Scientist: The target is a Chryseobacterium toxin of the RelE/ParE family, from a type II toxin-antitoxin system. The binder is an antibody Fv.

Target: MFRVIWSHQAESDYLDTLQYWIRHNKSIKYSSKLMAEVEKKEKLIAENPNIGSPSEIDDVKYVLIDKNFSMYYRVNKEVIEILAFWDNRRDPENLNI

Starting binder: VH: EVQLVESGGGLVQPGGSLRLSCAASGFTFGGGLLSWVRQAPGKGLEWVATIDLENDDPYYLDSVKGRFTISRDSSKNTLYLQMNSLRAEDTAVYYCAPVVSRNRTYWGQGTLVTVSS VL: DIQMTQSPSSLSASVGDRVTITCKASQNIYLFLAWYQQKPGKAPKTLIYLASRLATGVPSRFSGSGSGTDFTLTISSLQPEDFATYFCLQFNSNPYTFGQGTKVEIK

Structure prediction before any mutation:
Amino acid sequence: MFRVIWSHQAESDYLDTLQYWIRHNKSIKYSSKLMAEVEKKEKLIAENPNIGSPSEIDDVKYVLIDKNFSMYYRVNKEVIEILAFWDNRRDPENLNI
Amino acid sequence: EVQLVESGGGLVQPGGSLRLSCAASGFTFGGGLLSWVRQAPGKGLEWVATIDLENDDPYYLDSVKGRFTISRDSSKNTLYLQMNSLRAEDTAVYYCAPVVSRNRTYWGQGTLVTVSS
Amino acid sequence: DIQMTQSPSSLSASVGDRVTITCKASQNIYLFLAWYQQKPGKAPKTLIYLASRLATGVPSRFSGSGSGTDFTLTISSLQPEDFATYFCLQFNSNPYTFGQGTKVEIK
């Protein structure tokens, strides 16, 4: 089972997203659901590192969290690096991995 | 292993100035929030300042506002805390760290600032 | 400012004990709470973020719970390396504020 680590950028984007929706909605409901989906996908890629879809970037794959978000990752030895927590509505040219 | 390393502490008289530095090792600053947190001898932890790396917006503890300036140099992957008009109550070990991180080892050893006559 | 009140300020416990530390916020902080462990002369280390998620490498005997204003850190079976001071932090709104700390000592 691969160990999952997050880049500083990916972690910050994830936390910003959770904070935004809690504040916008005045409720933890959506962000708690999003946390659960992220945890499921972390476990899935840790158990199946090659399951993600190929990205535009060599050696980088992604999984959908839901319709709004994706996690981009790379497999390095026995470690999975989460490189981006990405809002699918953003211009893909701004993806900076 | 990613790590933040603080430097620039020392002994200074009240009213003096110091500049603290925080260098990243093992990663490049991207976006997100980085903070300075201090701990006076024998006391608890106190948040001092945060910078948002996406837009360089700073946030400060009220007691340091106007005296301290948080900034960064993206070309050198370094965070700074410029401390002016230092007071005895600013005496502390100063740590830099992400606001919240999954990485248990992000915090460095800190740098001691002593403000004394 | 959001005030964070930890209870107790200190406790004595034996290896194998279940230890519970609480942190109460003066207003709703949703899930924006973290727990840190600090040993004397050392930097703090992250234990828990977003109230309940373990930081990388933290043993499963640590757990966090709560939302809103009332939060709990639990150590299910205290080990010798767990004797330390524990701090909570709210990061819901500026200024971010720590609790005063809870010192866990060997009995």

Where is the site?

Colleague: On a strand at V4 to W6 and helical surfaces between H8 and E42. Target residues have no prefix, while H: and L: mark the antibody's heavy and light chains, each numbered sequentially. All structures and binding outcomes here are computed predictions, not measurements. Each trial is compared with the reference, the best design so far.

Scientist: What do H:G32Y in CDR-H1 and H:R102K in CDR-H3 do?

Colleague: They are predicted to be tolerated, with no real change, so the reference stays. The tyrosine rests against H8, which glycine only grazed, but H:G31 loses its hydrogen bonds to H8 and Q9. Lysine preserves arginine's W6 contact, backbone hydrogen bond to E11 and salt bridge with E42.

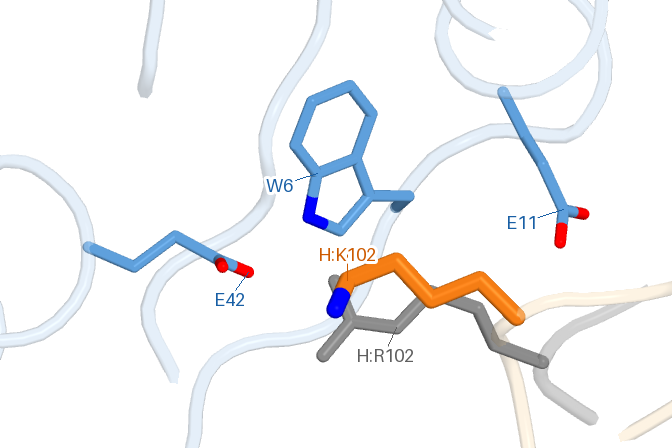
H:R102K with W6, E11 and E42, showing the old side chain in gray, the new in orange and target residues in blue. In every panel, a dashed line is a polar contact in that particular model; the text follows the consensus of the predictions, so the two can differ.

Scientist: And H:E54N in CDR-H2?

Colleague: That is predicted to strengthen binding, and it becomes the reference. Glutamate sat near the similarly charged D13, whereas neutral asparagine just brushes S12 and D16, so relief of repulsion is the likely cause. H:N103 also gains a hydrogen bond to the W6 backbone.

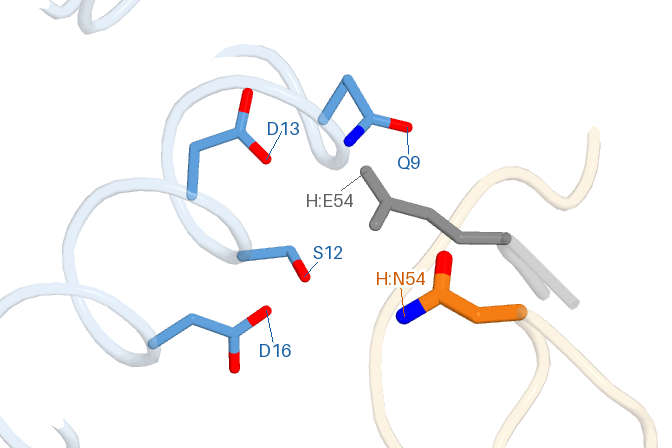
H:E54N with Q9, S12, D13 and D16.

Scientist: How about L:F32P in CDR-L1?

Colleague: It is predicted to be damaging and is dropped. Phenylalanine covers Q19 and I22, but proline reaches only Q19, and neighboring L:L31 loses I28. Less hydrophobic surface is probably buried.

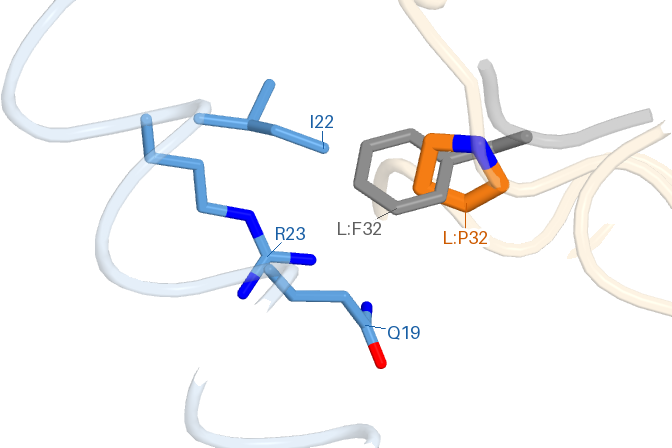
L:F32P with Q19, I22 and R23.

Scientist: Suppose we combine H:F27H, H:N54S, L:Y30F and L:F91L.

Colleague: The set is predicted to weaken binding, so none stays. L:F30 retains tyrosine's contacts with I22, K26 and I28. However, H:H27 gives up the packing against H8, and H:S54 and L:L91 lose their predecessors' faint contacts. The blame cannot be divided.

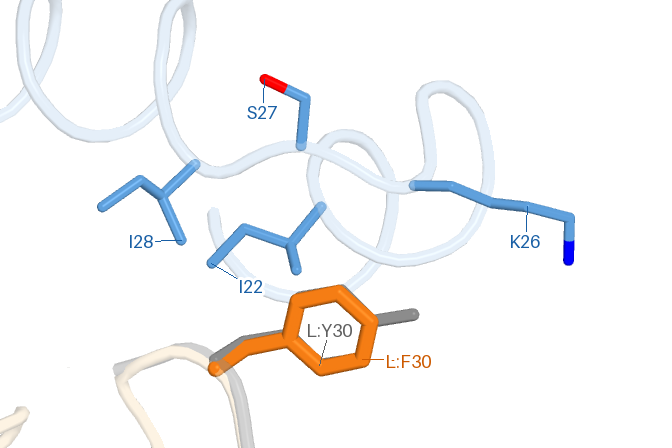
L:Y30F with I22, K26, S27 and I28.

Scientist: What about H:R102M with L:Y30D?

Colleague: This pair is predicted to be advantageous and is carried forward. Methionine forgoes the E42 salt bridge but lies against W6, E11 and Y14, keeping the backbone bond to E11. A flexible, nonpolar chain plausibly suits those aromatic neighbors. L:R53 switches its salt bridge from E39 to E42, while L:D30 still touches I22 and I28 but leaves K26. Neither replacement can claim the gain alone.

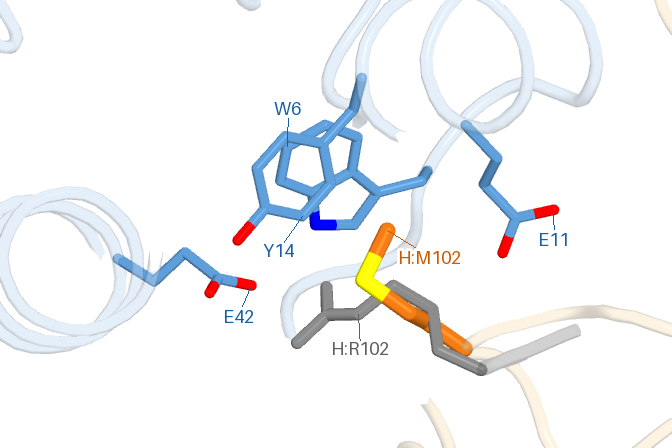
H:R102M with W6, E11, Y14 and E42.

Scientist: What does H:G32A do?

Colleague: Binding is predicted to strengthen, making this the reference. Glycine scarcely met H8 and S12, whereas alanine sits against S12 and its backbone hydrogen-bonds to E11. H:F29, H:L53 and H:N54 gain contacts with H8. The methyl group may fill a small gap and steady the loop.

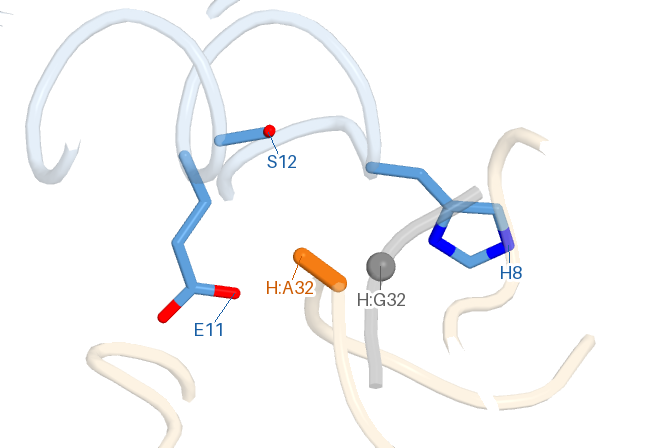
H:G32A with H8, E11 and S12, the old binder overlaid on the new pose.

Scientist: And H:M102F?

Colleague: That is predicted to be severely damaging, so methionine stays. The ring adds L15 to the existing contacts, but the pose shifts and CDR-H1 loses backbone hydrogen bonds to H8 and E11. A rigid ring may fit only by displacing the antibody.

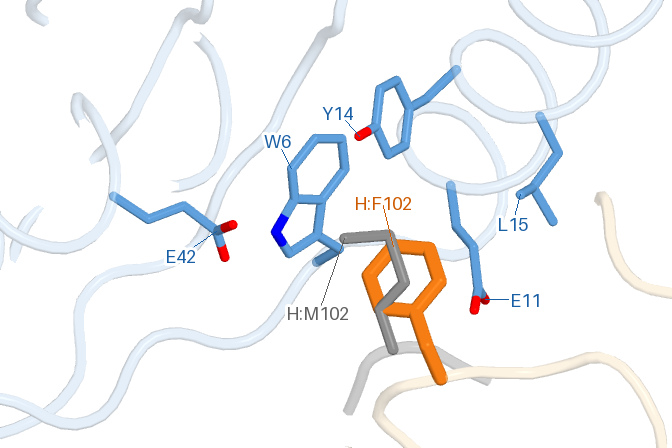
H:M102F with W6, E11, Y14, L15 and E42.

Scientist: Take H:G30E, H:L33K, H:L53G and L:N94Y together.

Colleague: They are predicted to be advantageous, and all enter the reference. The contacts do not explain why. H:E30 only skims H8, as glycine did, H:G53 loses leucine's contact with it, and H:K33 and L:Y94 have no lasting contact. CDR-H1 trades its earlier backbone bonds for one from H:T28 to H8, and H:F27 settles against that histidine.

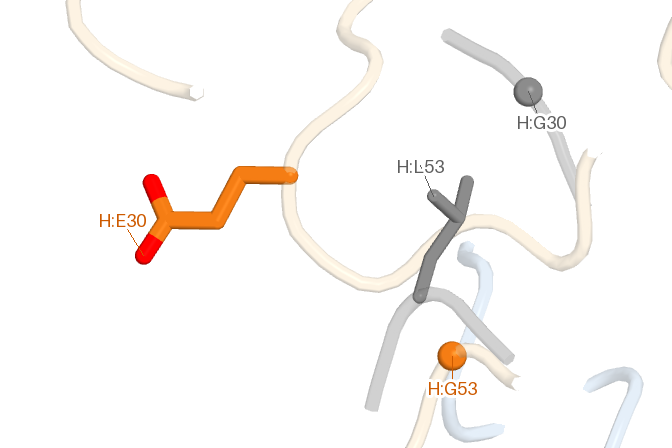
H:G30E and H:L53G, the old binder overlaid on the new pose, with no target residue close enough to draw.

Scientist: What happens with H:E30V and L:N92F?

Colleague: They are predicted to weaken binding and are set aside. Valine grazes H8 like glutamate, while the CDR-L3 phenylalanine loses asparagine's light touch on Q19 and R23. Such small changes leave the cause unclear.

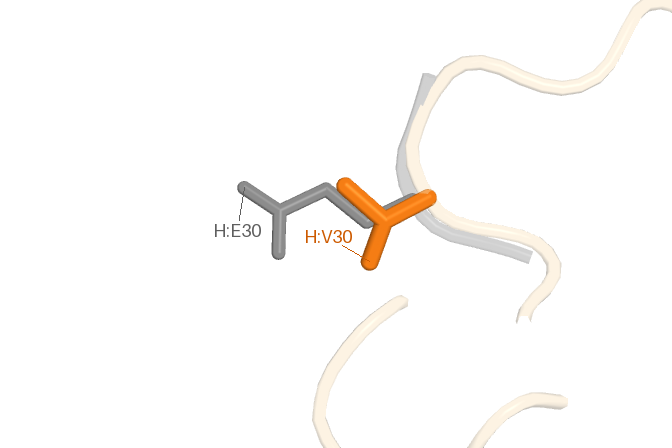
H:E30V, with no target residue close enough to draw.

Scientist: How do H:F27L and L:F32S fare?

Colleague: The prediction is that they are damaging, so both phenylalanines remain. Leucine no longer reaches H8, serine misses Q19 and I22, and L:L50 loses L18. The smaller side chains seem unable to span these gaps.

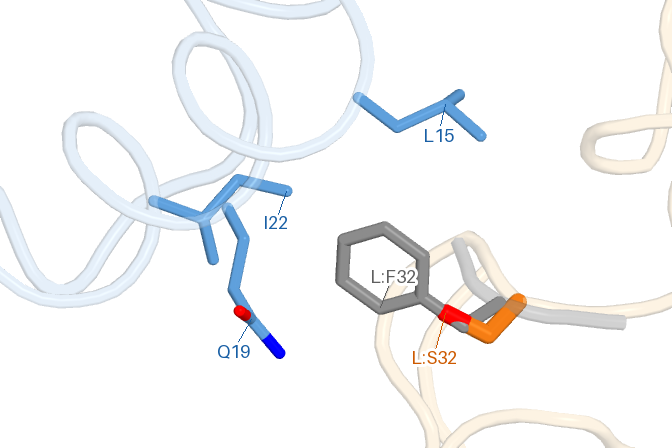
L:F32S with L15, Q19 and I22.

Scientist: In CDR-L2, what about L:L50I with L:R53F?

Colleague: That trial is predicted to weaken binding greatly and is discarded. Isoleucine keeps L18 and M35 and adds Y14. Phenylalanine swaps the E42 salt bridge for packing against E39 and E42. A nonpolar ring against acidic residues is a plausible culprit, though it is not isolated.

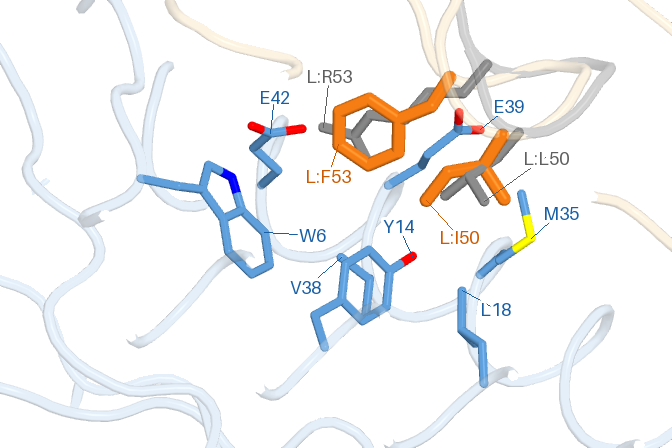
L:L50I and L:R53F with W6, Y14, L18, M35, V38, E39 and E42.

Scientist: And L:D30M alone?

Colleague: It is predicted to be damaging, so aspartate is retained. Methionine keeps I22 but exchanges I28 for R23. Losing I28, or the negative charge near basic residues, may be the cost.

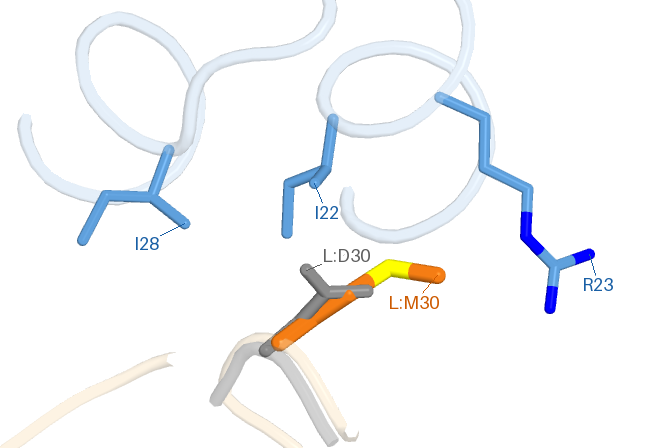
L:D30M with I22, R23 and I28.

Scientist: What does H:T28R change?

Colleague: It is predicted to be tolerated without a gain, and threonine stays. Both residues hydrogen-bond to H8 through their backbone, which probably makes the side chain unimportant.

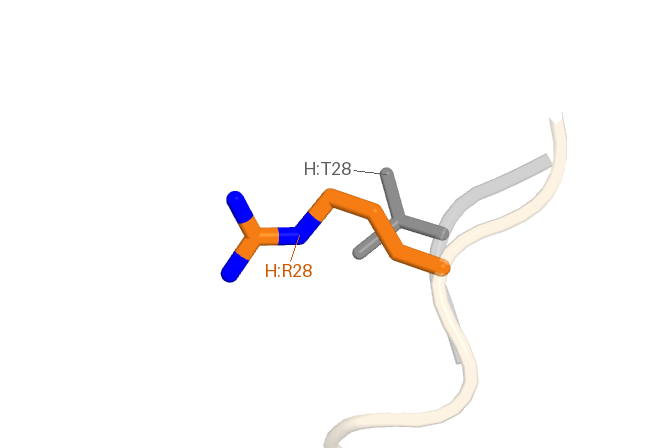
H:T28R, with no target residue close enough to draw.

Scientist: Consider H:G31V, H:N54D, L:D30T and L:L50I.

Colleague: Together they are predicted to weaken binding, leaving the reference unchanged. H:D54 loses the hydrogen bond that asparagine now makes to S12, and returns negative charge to an acidic area. L:I50 keeps M35 but loses L18. H:V31 and L:T30 preserve the old contacts, though H:T28 loses its bond to H8. Any of these could contribute.

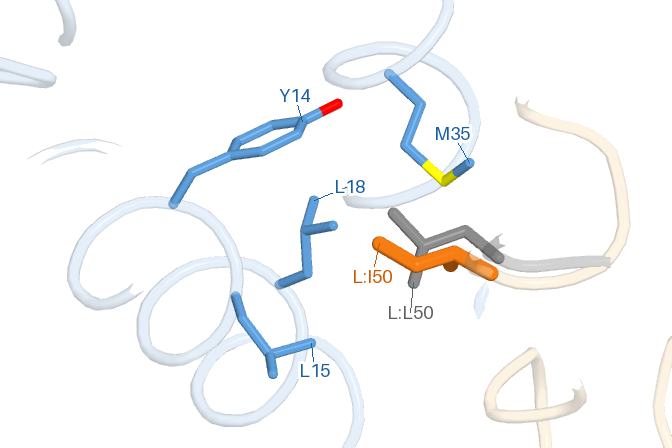
L:L50I with Y14, L15, L18 and M35.

Scientist: What about H:F29L?

Colleague: The replacement is predicted to be neutral and is not kept. Neither side chain touches the target consistently, and a new contact between H:R104 and H8 brings no evident benefit.

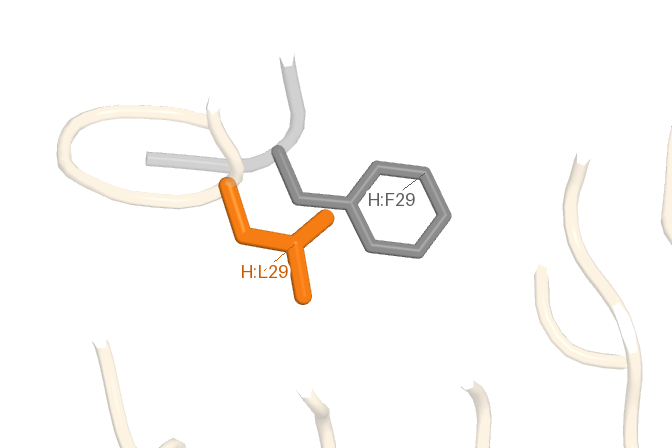
H:F29L, with no target residue close enough to draw.

Scientist: And H:N103M with L:F32L?

Colleague: These are predicted to be highly damaging, so neither is adopted. Methionine touches W6 but loses asparagine's I5 contact and hydrogen bond to the W6 backbone. Leucine keeps Q19 but loses I22. New H:R104 contacts with W6, H8 and E11 apparently cannot compensate.

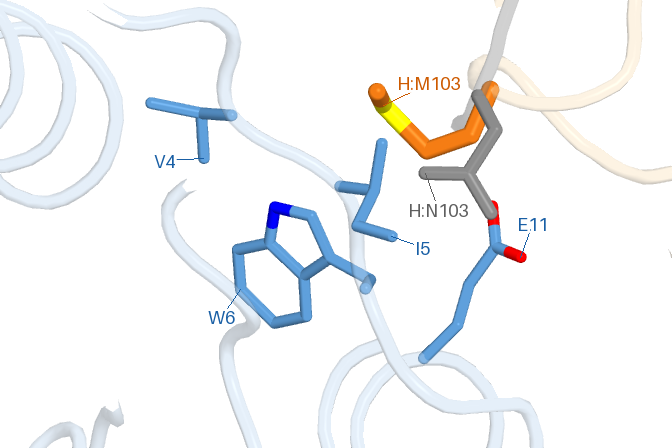
H:N103M with V4, I5, W6 and E11.

Scientist: How does H:S101K do?

Colleague: It is predicted to weaken binding, so serine remains. Serine hydrogen-bonds to E11, while lysine forms a salt bridge there and hydrogen-bonds to H8 and the W6 backbone. Those contacts do not explain the loss, although confining a long, charged side chain may be costly.

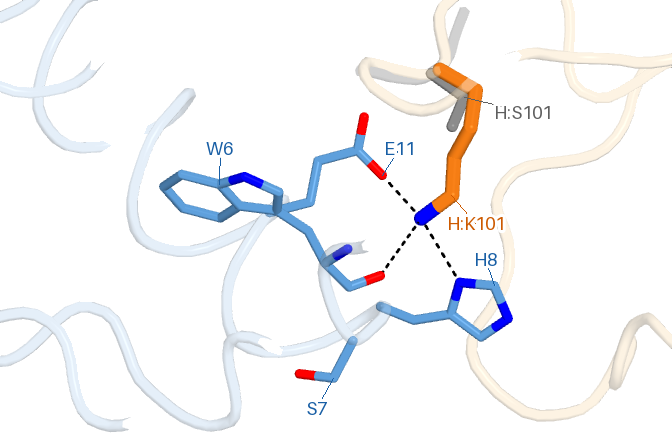
H:S101K with W6, S7, H8 and E11.

Scientist: Which design is best overall?

Colleague: The one carrying H:G30E, H:G32A, H:L33K, H:L53G, H:E54N, H:R102M, L:Y30D and L:N94Y. It is predicted to bind far better than the start, with a confidently modelled interface.

Final binder: VH: EVQLVESGGGLVQPGGSLRLSCAASGFTFEGAKLSWVRQAPGKGLEWVATIDGNNDDPYYLDSVKGRFTISRDSSKNTLYLQMNSLRAEDTAVYYCAPVVSMNRTYWGQGTLVTVSS VL: DIQMTQSPSSLSASVGDRVTITCKASQNIDLFLAWYQQKPGKAPKTLIYLASRLATGVPSRFSGSGSGTDFTLTISSLQPEDFATYFCLQFNSYPYTFGQGTKVEIK

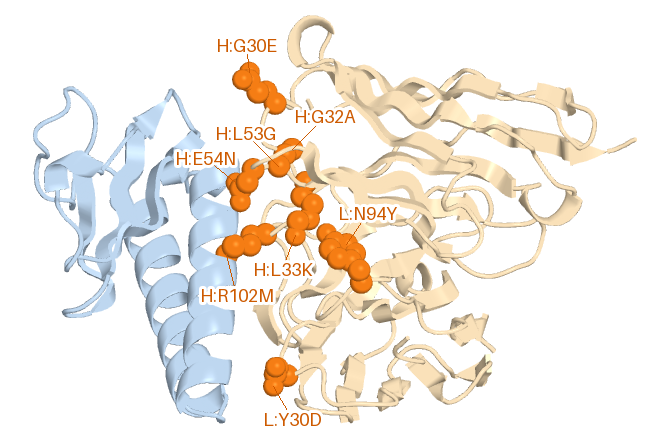
The final complex, with the target pale blue, the binder pale orange and side chains that differ from the start as orange spheres.

Scientist: So what does this target want from a binder?

Colleague: In the heavy chain, the predictions favor flexible, nonpolar H:M102 against W6, E11 and Y14, flanked by small, polar H:S101 bonding to E11 and H:N103 bonding to the W6 backbone. They favor aromatic H:F27 and small H:A32 against H8, and neutral H:N54 at S12.

In the light chain, they favor aromatic L:F32 across Q19 and I22, short, acidic L:D30 by I22 and I28, hydrophobic L:L50 on L18 and M35, and positive L:R53 opposite E42. Several of these preferences rest on combined replacements and are less certain.

The predictions argue against an acid at H:54, a ring at H:102, lysine at H:101 and a smaller side chain at L:32. Extra contacts alone do not ensure stronger predicted binding.